# Reshaping a minibinder for a DUF4375 domain-containing protein

Our target is a DUF4375 domain-containing protein from Eubacteriales: MTYNAINELIASAESSGHENFWNYDGEIFMLFYDKFQYTPYADIPDTAFMYMEINNWQGMSVRCGVWQYYESGSFQKGKFERVISFLKTNGEKEMADIYACGIHDYANEKYQQNFDYPEEWFDETERVDKWISDYEKYIFKWMYDLIIAHKSDVLALGEA

Our starting minibinder is: MKMTPEEIYERIKDLAREAMQNGDEDAFEEAVEMLSENAPSLEDRALEALDSILAKVERKLSQ

The predicted pose of the binder on its target:
Amino acid sequence: MTYNAINELIASAESSGHENFWNYDGEIFMLFYDKFQYTPYADIPDTAFMYMEINNWQGMSVRCGVWQYYESGSFQKGKFERVISFLKTNGEKEMADIYACGIHDYANEKYQQNFDYPEEWFDETERVDKWISDYEKYIFKWMYDLIIAHKSDVLALGEA
Amino acid sequence: MKMTPEEIYERIKDLAREAMQNGDEDAFEEAVEMLSENAPSLEDRALEALDSILAKVERKLSQ
């Protein structure tokens, strides 16, 4: 994607407002992922990291149930803690608390043959799924606000 | 003849991009099928991204 195309995408997203952000989110997400997909998590800036992780959290909930997000992340040291810390630091205690509800020891060796996770873990991730569904507009507004507040950093992705 | 996990990932991503940009429902269905068939061979980070992308494509196509 060229620098001018990225500028037009961000300008269109901003002018359309947060309620229409879902129309632009997919292309913006792919731009971030194209840039950072091979970058170690520690080297990804917080804005990019959080945008990608909340997109994954929301998207996996919609497609396959959020328990798979937590299963995957259990193998990715420090990821959940970084998300929770960012959310709390930025005044998102409710989102941080619901996000934390799905965290369990999916990566424990005893589950890796039969994937026989405790049933109560799914009760918790179903509650997270419901919150994500109920607060879909809130999540997309949050992502919109994050991207627009850091618009210059997003535009810089196209200059490389 | 067999695609590598990286080639599978890139192909699914290309299909998803085509579906999102052009409203191509056939590309979306192919991406979903290919992801389902090959998920065990993909890295966790790639799976997360592809699931997220396909959710966004599906929402856009249903409009």

Every structure and every effect on binding here is a computer prediction, and none has been measured.

## Glu6Asp and Ser52Thr

We begin with Glu6Asp and Ser52Thr, and the modelled interface improves greatly. In the binder's third helix, Ser52 lay against target Phe29 and hydrogen-bonded to the backbone of Asn55. Threonine, with its extra methyl group, fits against Phe29, Asn55 and Asn56 and hydrogen-bonds to Asn56. In the first helix, Asp6 simply keeps the bond to target Tyr38, so threonine is the likelier contributor. This mutant becomes the current lead.

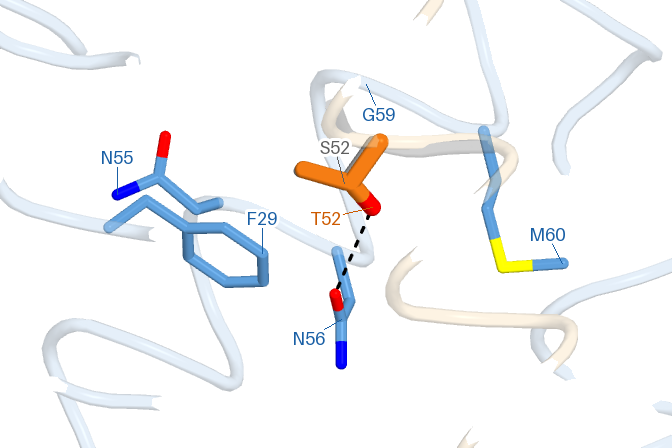
Ser52Thr beside target Phe29, Asn55 and Asn56, with the old side chain gray, the new one orange and target residues blue. Each close-up shows one of several predicted models, with close polar atoms joined by dashes; some don't hold up in repeat predictions, and the text doesn't count them.

## Ala49Gly and Asp51Asn

Next come Ala49Gly and Asp51Asn, and the mutant comes out ahead in the prediction. Glycine gives up most of alanine's contact with target Phe29 and Tyr33. Asn51 trades a salt bridge to target Arg63 for a hydrogen bond and spreads onto Met60 and Cys64, where a neutral amide may be more comfortable than a charge. We carry both substitutions forward.

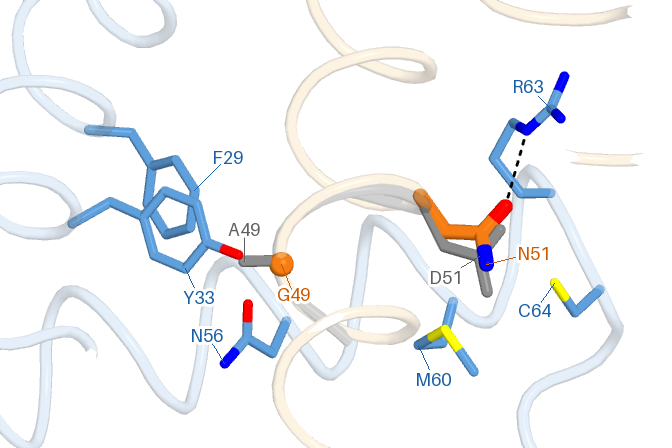
Asp51Asn and Ala49Gly, with target Phe29, Tyr33, Met60, Arg63 and Cys64.

## Gly49Ala and Ala55Lys

Gly49Ala with Ala55Lys is predicted to weaken binding sharply. The restored alanine regains target Tyr33. Lys55 still meets target Val62 and Arg63 but loses Gly59. A glycine lets a neighbouring helix approach closely, so lysine may be too bulky here, though the reversal at 49 could also matter. We keep neither.

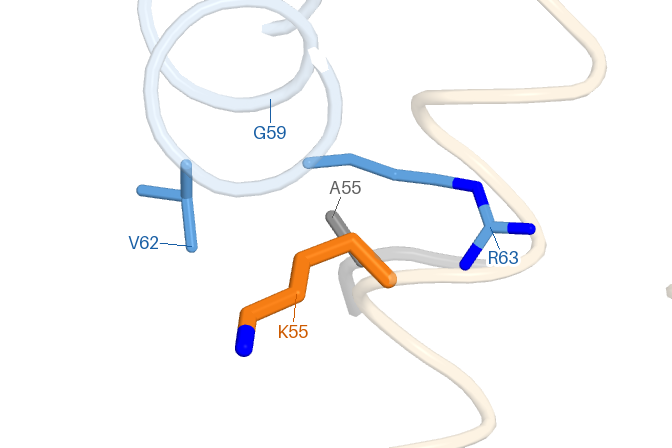
Ala55Lys opposite target Gly59, Val62 and Arg63.

## Leu35Met, Glu48His and Lys56Arg

With Leu35Met, Glu48His and Lys56Arg, the modelled interface deteriorates. Position 35, in the binder's second helix, only grazes target Arg63 either way. His48 gains a hydrogen bond to target Ser72 but loses glutamate's bond to Asn56 and salt bridge to Lys79. Arg56 keeps the salt bridge to target Asp25 and reaches Gln58 and Phe140, while leaving Phe29. Either exchange could be the cost, and the current lead stands.

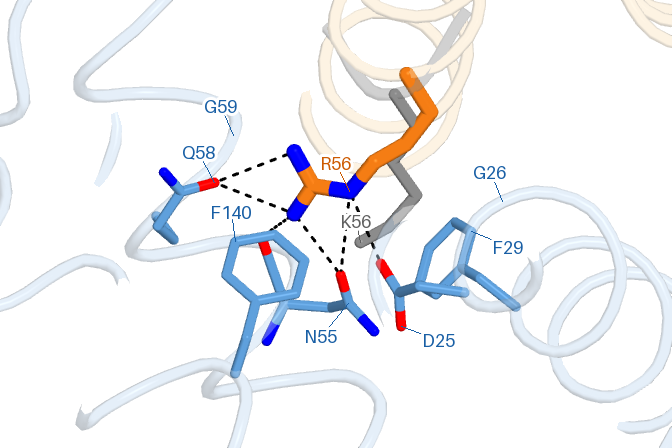
Lys56Arg among target Asp25, Phe29, Asn55, Gln58 and Phe140.

## Leu54Val and Arg59Phe

Now take Leu54Val and Arg59Phe: the prediction hardly moves. Valine rests on target Arg63 as leucine did. Phe59 gives up a salt bridge to target Glu136 and lies against Trp22, Glu136 and Phe140, so aromatic contact may roughly repay the lost charge pair. The mutant is set aside.

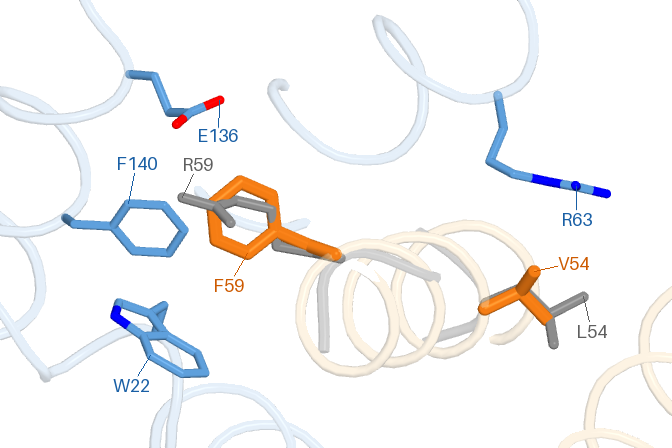
Arg59Phe and Leu54Val, with target Trp22, Arg63, Glu136 and Phe140.

## Val32Phe and Thr52Ser

The mutant with Val32Phe and Thr52Ser falls far behind in the prediction. The large ring of Phe32 reaches target Arg63, which valine only brushed. Ser52 loses its packing against target Asn55, and its hydrogen bond shifts from Asn56 back to the Asn55 backbone. That again suggests threonine's methyl matters, although phenylalanine may share the blame. We drop both.

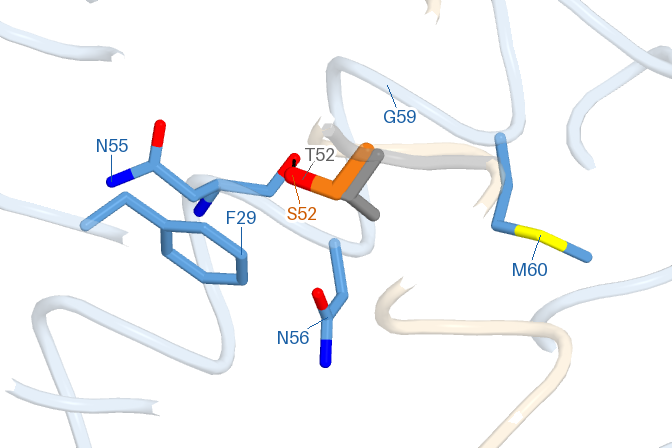
Thr52Ser beside target Phe29, Asn55 and Asn56.

## Glu58Asp and Gln63Pro

Glu58Asp and Gln63Pro leave the modelled interface about level. Shortening binder residue 58 removes only a glancing contact with target Arg63, and proline at the binder's tail leans on target Trp22 as glutamine did. Neither is adopted.

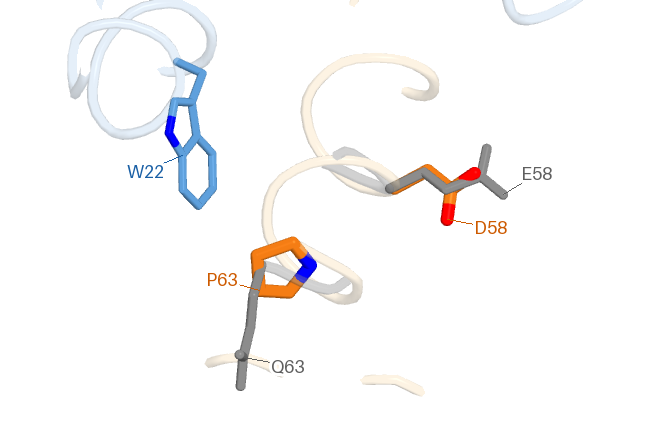
Gln63Pro and Glu58Asp, with target Trp22.

## Arg45His and Lys60Glu

When we combine Arg45His and Lys60Glu, predicted binding weakens greatly. Binder Arg45 lay against target Tyr41 and hydrogen-bonded to the backbone of Phe36, Gln37 and Thr39. The shorter histidine loses all of this, contacting Tyr33 and Tyr38 instead. Farther along the binder helix, Glu60 touches target Trp22 but forfeits lysine's salt bridge to Glu27. Both losses plausibly hurt, and we keep the current lead.

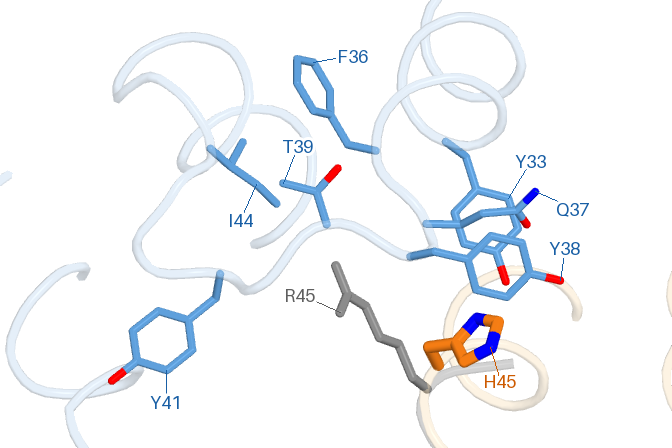
Arg45His near target Tyr33, Phe36, Gln37, Tyr38, Thr39 and Tyr41.

## Val32Ile and Arg45Tyr

Val32Ile plus Arg45Tyr comes out behind in the prediction. Ile32 remains at the fringe of the interface. Tyr45 settles against target Tyr33, Gln37 and Tyr38, but a ring apparently cannot replace arginine's hydrogen bonds to the target backbone. We discard the pair.

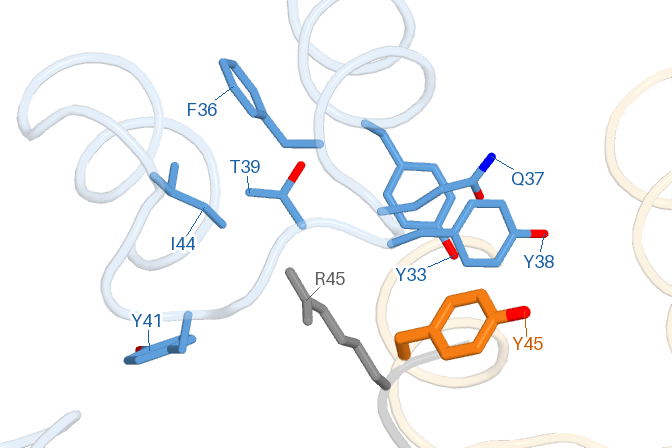
Arg45Tyr near target Tyr33, Gln37, Tyr38 and Tyr41.

## Gln21His, Ala46Gln and Arg59Phe

Together, Gln21His, Ala46Gln and Arg59Phe are predicted to strengthen binding. His21, in the first helix, hydrogen-bonds to target Glu27, which glutamine scarcely reached. Position 46 only skims target Tyr33, before and after. Phe59 again joins target Trp22 and Phe140, while binder Lys60 settles onto Trp22 and Asn23. Because Phe59 made little difference alongside Val54, His21 or the combination may explain the gain. All three enter the current lead.

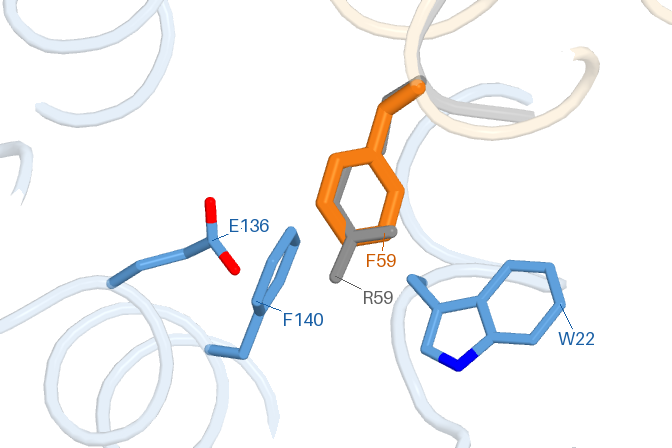
Arg59Phe beside target Trp22, Glu136 and Phe140.

## Glu48Asp and Thr52Ser

With Glu48Asp and Thr52Ser, the modelled interface deteriorates badly. The shorter Asp48 keeps target Met60 and bonds to Ser72, but lets go of Asn56 and Tyr69. Ser52 retains the hydrogen bond to target Asn56 this time, yet again loses its packing against Asn55, which suggests that threonine offers shape as well as a hydroxyl. Neither goes forward.

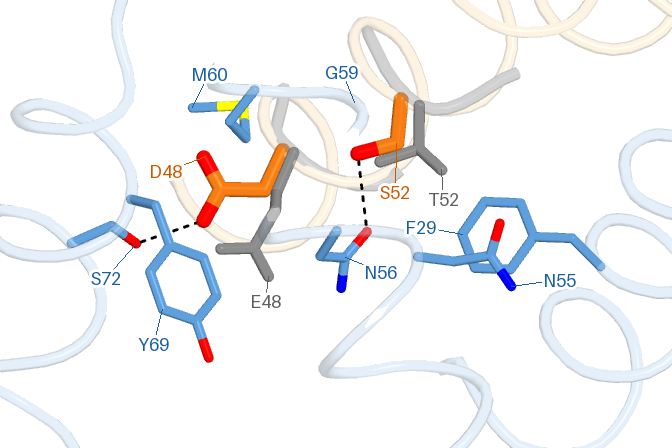
Glu48Asp and Thr52Ser, with target Phe29, Asn55, Asn56, Met60, Tyr69 and Ser72.

## Met20Lys and His21Gln

Met20Lys and His21Gln put the mutant far behind in the prediction. Binder Met20 lay across target Gly26, Glu27 and Met30. Lysine replaces that packing with a salt bridge to Glu27, while Gln21 makes no lasting contact. Binder Arg17 also loses its salt bridge to target Asp34. The new charge pair seems a poor exchange, and the current lead stays.

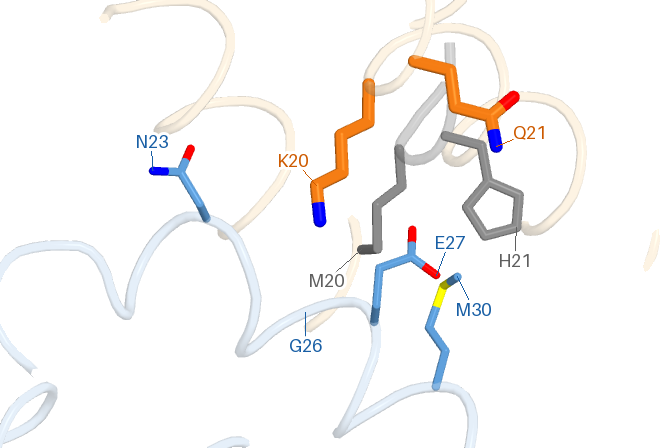
Met20Lys and His21Gln facing target Gly26, Glu27 and Met30.

## Tyr9Arg, Ala55Glu and Lys56His

Tyr9Arg, Ala55Glu and Lys56His are predicted to weaken binding severely. Arg9 gains a salt bridge to target Asp34 but loses tyrosine's hydrogen bonds to Tyr33 and Gln37. Glu55 keeps alanine's neighbours, bringing a charge close to target Gly59 and Val62. His56 hydrogen-bonds to target Asp25 and Asn55, but lacks lysine's salt bridge and its contact with Phe29. We cannot separate these effects, and we keep none of the three.

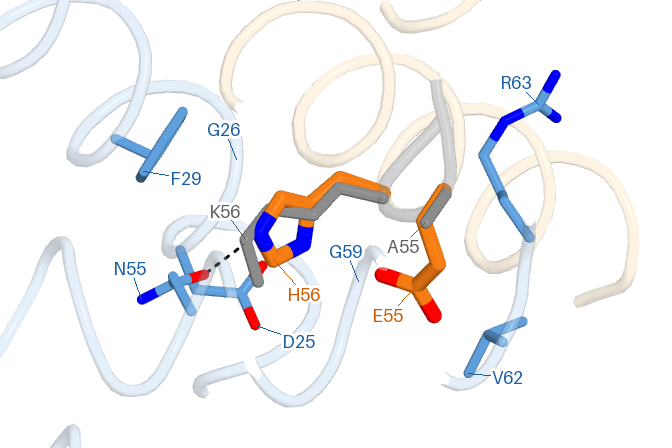
Lys56His and Ala55Glu, with target Asp25, Phe29, Asn55, Gly59 and Val62.

## His21Asn and Glu48Asp

His21Asn with Glu48Asp comes out roughly even in the prediction. Asn21 loses the hydrogen bond to target Glu27, and Asp48 again exchanges Asn56 and Tyr69 for Ser72. The contacts do not readily explain this tolerance. The result does point toward serine as the main problem when Glu48Asp came with Thr52Ser. The current lead is unchanged.

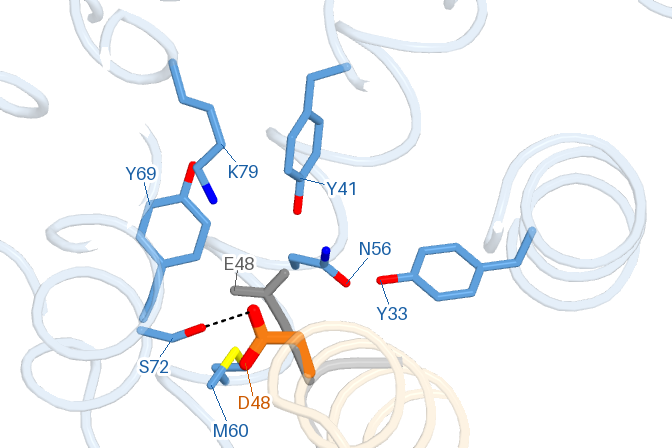
Glu48Asp among target Asn56, Met60, Tyr69 and Ser72.

## Arg45Glu and Leu54Asp

With Arg45Glu and Leu54Asp, predicted binding weakens drastically. The mutant cannot be placed reliably on the target, so we have only the old contacts to reason from. Glutamate cannot donate arginine's hydrogen bonds to the target backbone, and aspartate removes the hydrophobic side chain that rested on target Arg63. Either may contribute, and both are discarded.

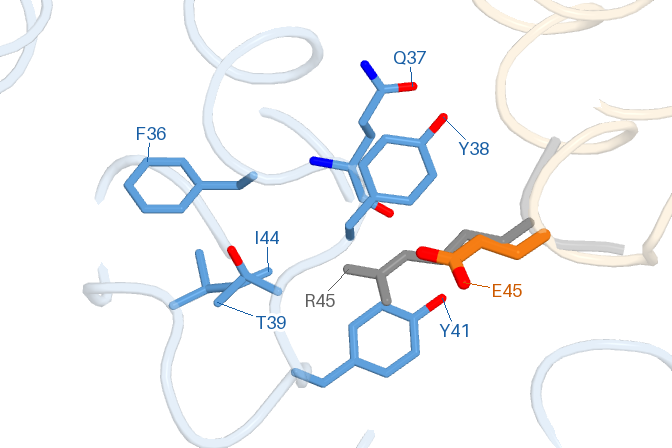
Arg45Glu, with the mutant laid onto the current lead's pose, near target Phe36, Gln37, Thr39 and Tyr41.

## Lys13Leu, Ala55Val and Phe59Leu

Lys13Leu, Ala55Val and Phe59Leu leave predicted binding essentially unchanged. Leu13 stays on target Tyr33 but gives up polar links to Asp34 and Gln37. Val55 meets the same residues as alanine, and Leu59 retains only target Trp22. A regained salt bridge between binder Lys60 and target Glu27 may offset some of the losses. We do not adopt this mutant.

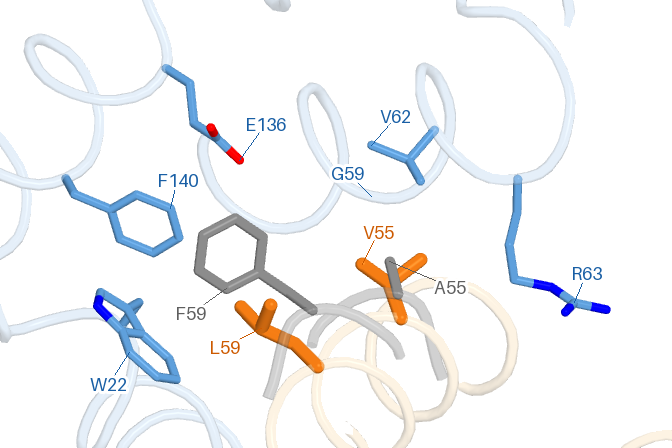
Ala55Val and Phe59Leu, with target Trp22, Gly59, Val62, Arg63 and Phe140.

## What this target wants from a binder

Our best design carries Glu6Asp, Gln21His, Ala46Gln, Ala49Gly, Asp51Asn, Ser52Thr and Arg59Phe. It comes out far ahead of the start in the prediction, with a confidently modelled interface.

Its sequence is: MKMTPDEIYERIKDLAREAMHNGDEDAFEEAVEMLSENAPSLEDRQLEGLNTILAKVEFKLSQ

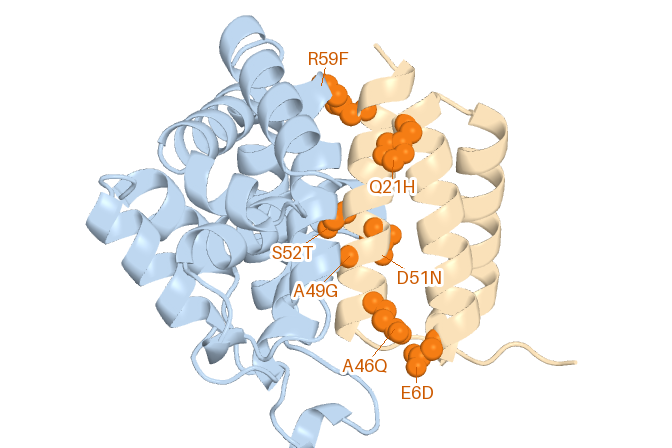
The whole final complex, with the target pale blue, the binder pale orange and side chains that differ from the start as orange spheres.

Because the substitutions always came in groups, our lessons about single positions are inferences. The predictions favor an interface carried by the binder's third helix, most clearly with arginine at 45, bonding to the target backbone around Gln37, and threonine at 52, fitting against target Phe29, Asn55 and Asn56. They also favor binder Gly49 paired with Asn51, a small nonpolar residue at 55 opposite target Gly59, and lysine at 56 beside target Asp25. From the first helix, Met20 covers target Gly26 and Met30, Tyr9 bonds to target Tyr33 and Gln37, and Arg17 pairs with target Asp34.

There is more latitude at binder positions 13, 21, 58, 59 and 63, and either acidic residue can serve at 48. What the predictions disfavor are mutants that replace Arg45 or Lys56, return position 52 to serine, or put a charged side chain at 20 or 55.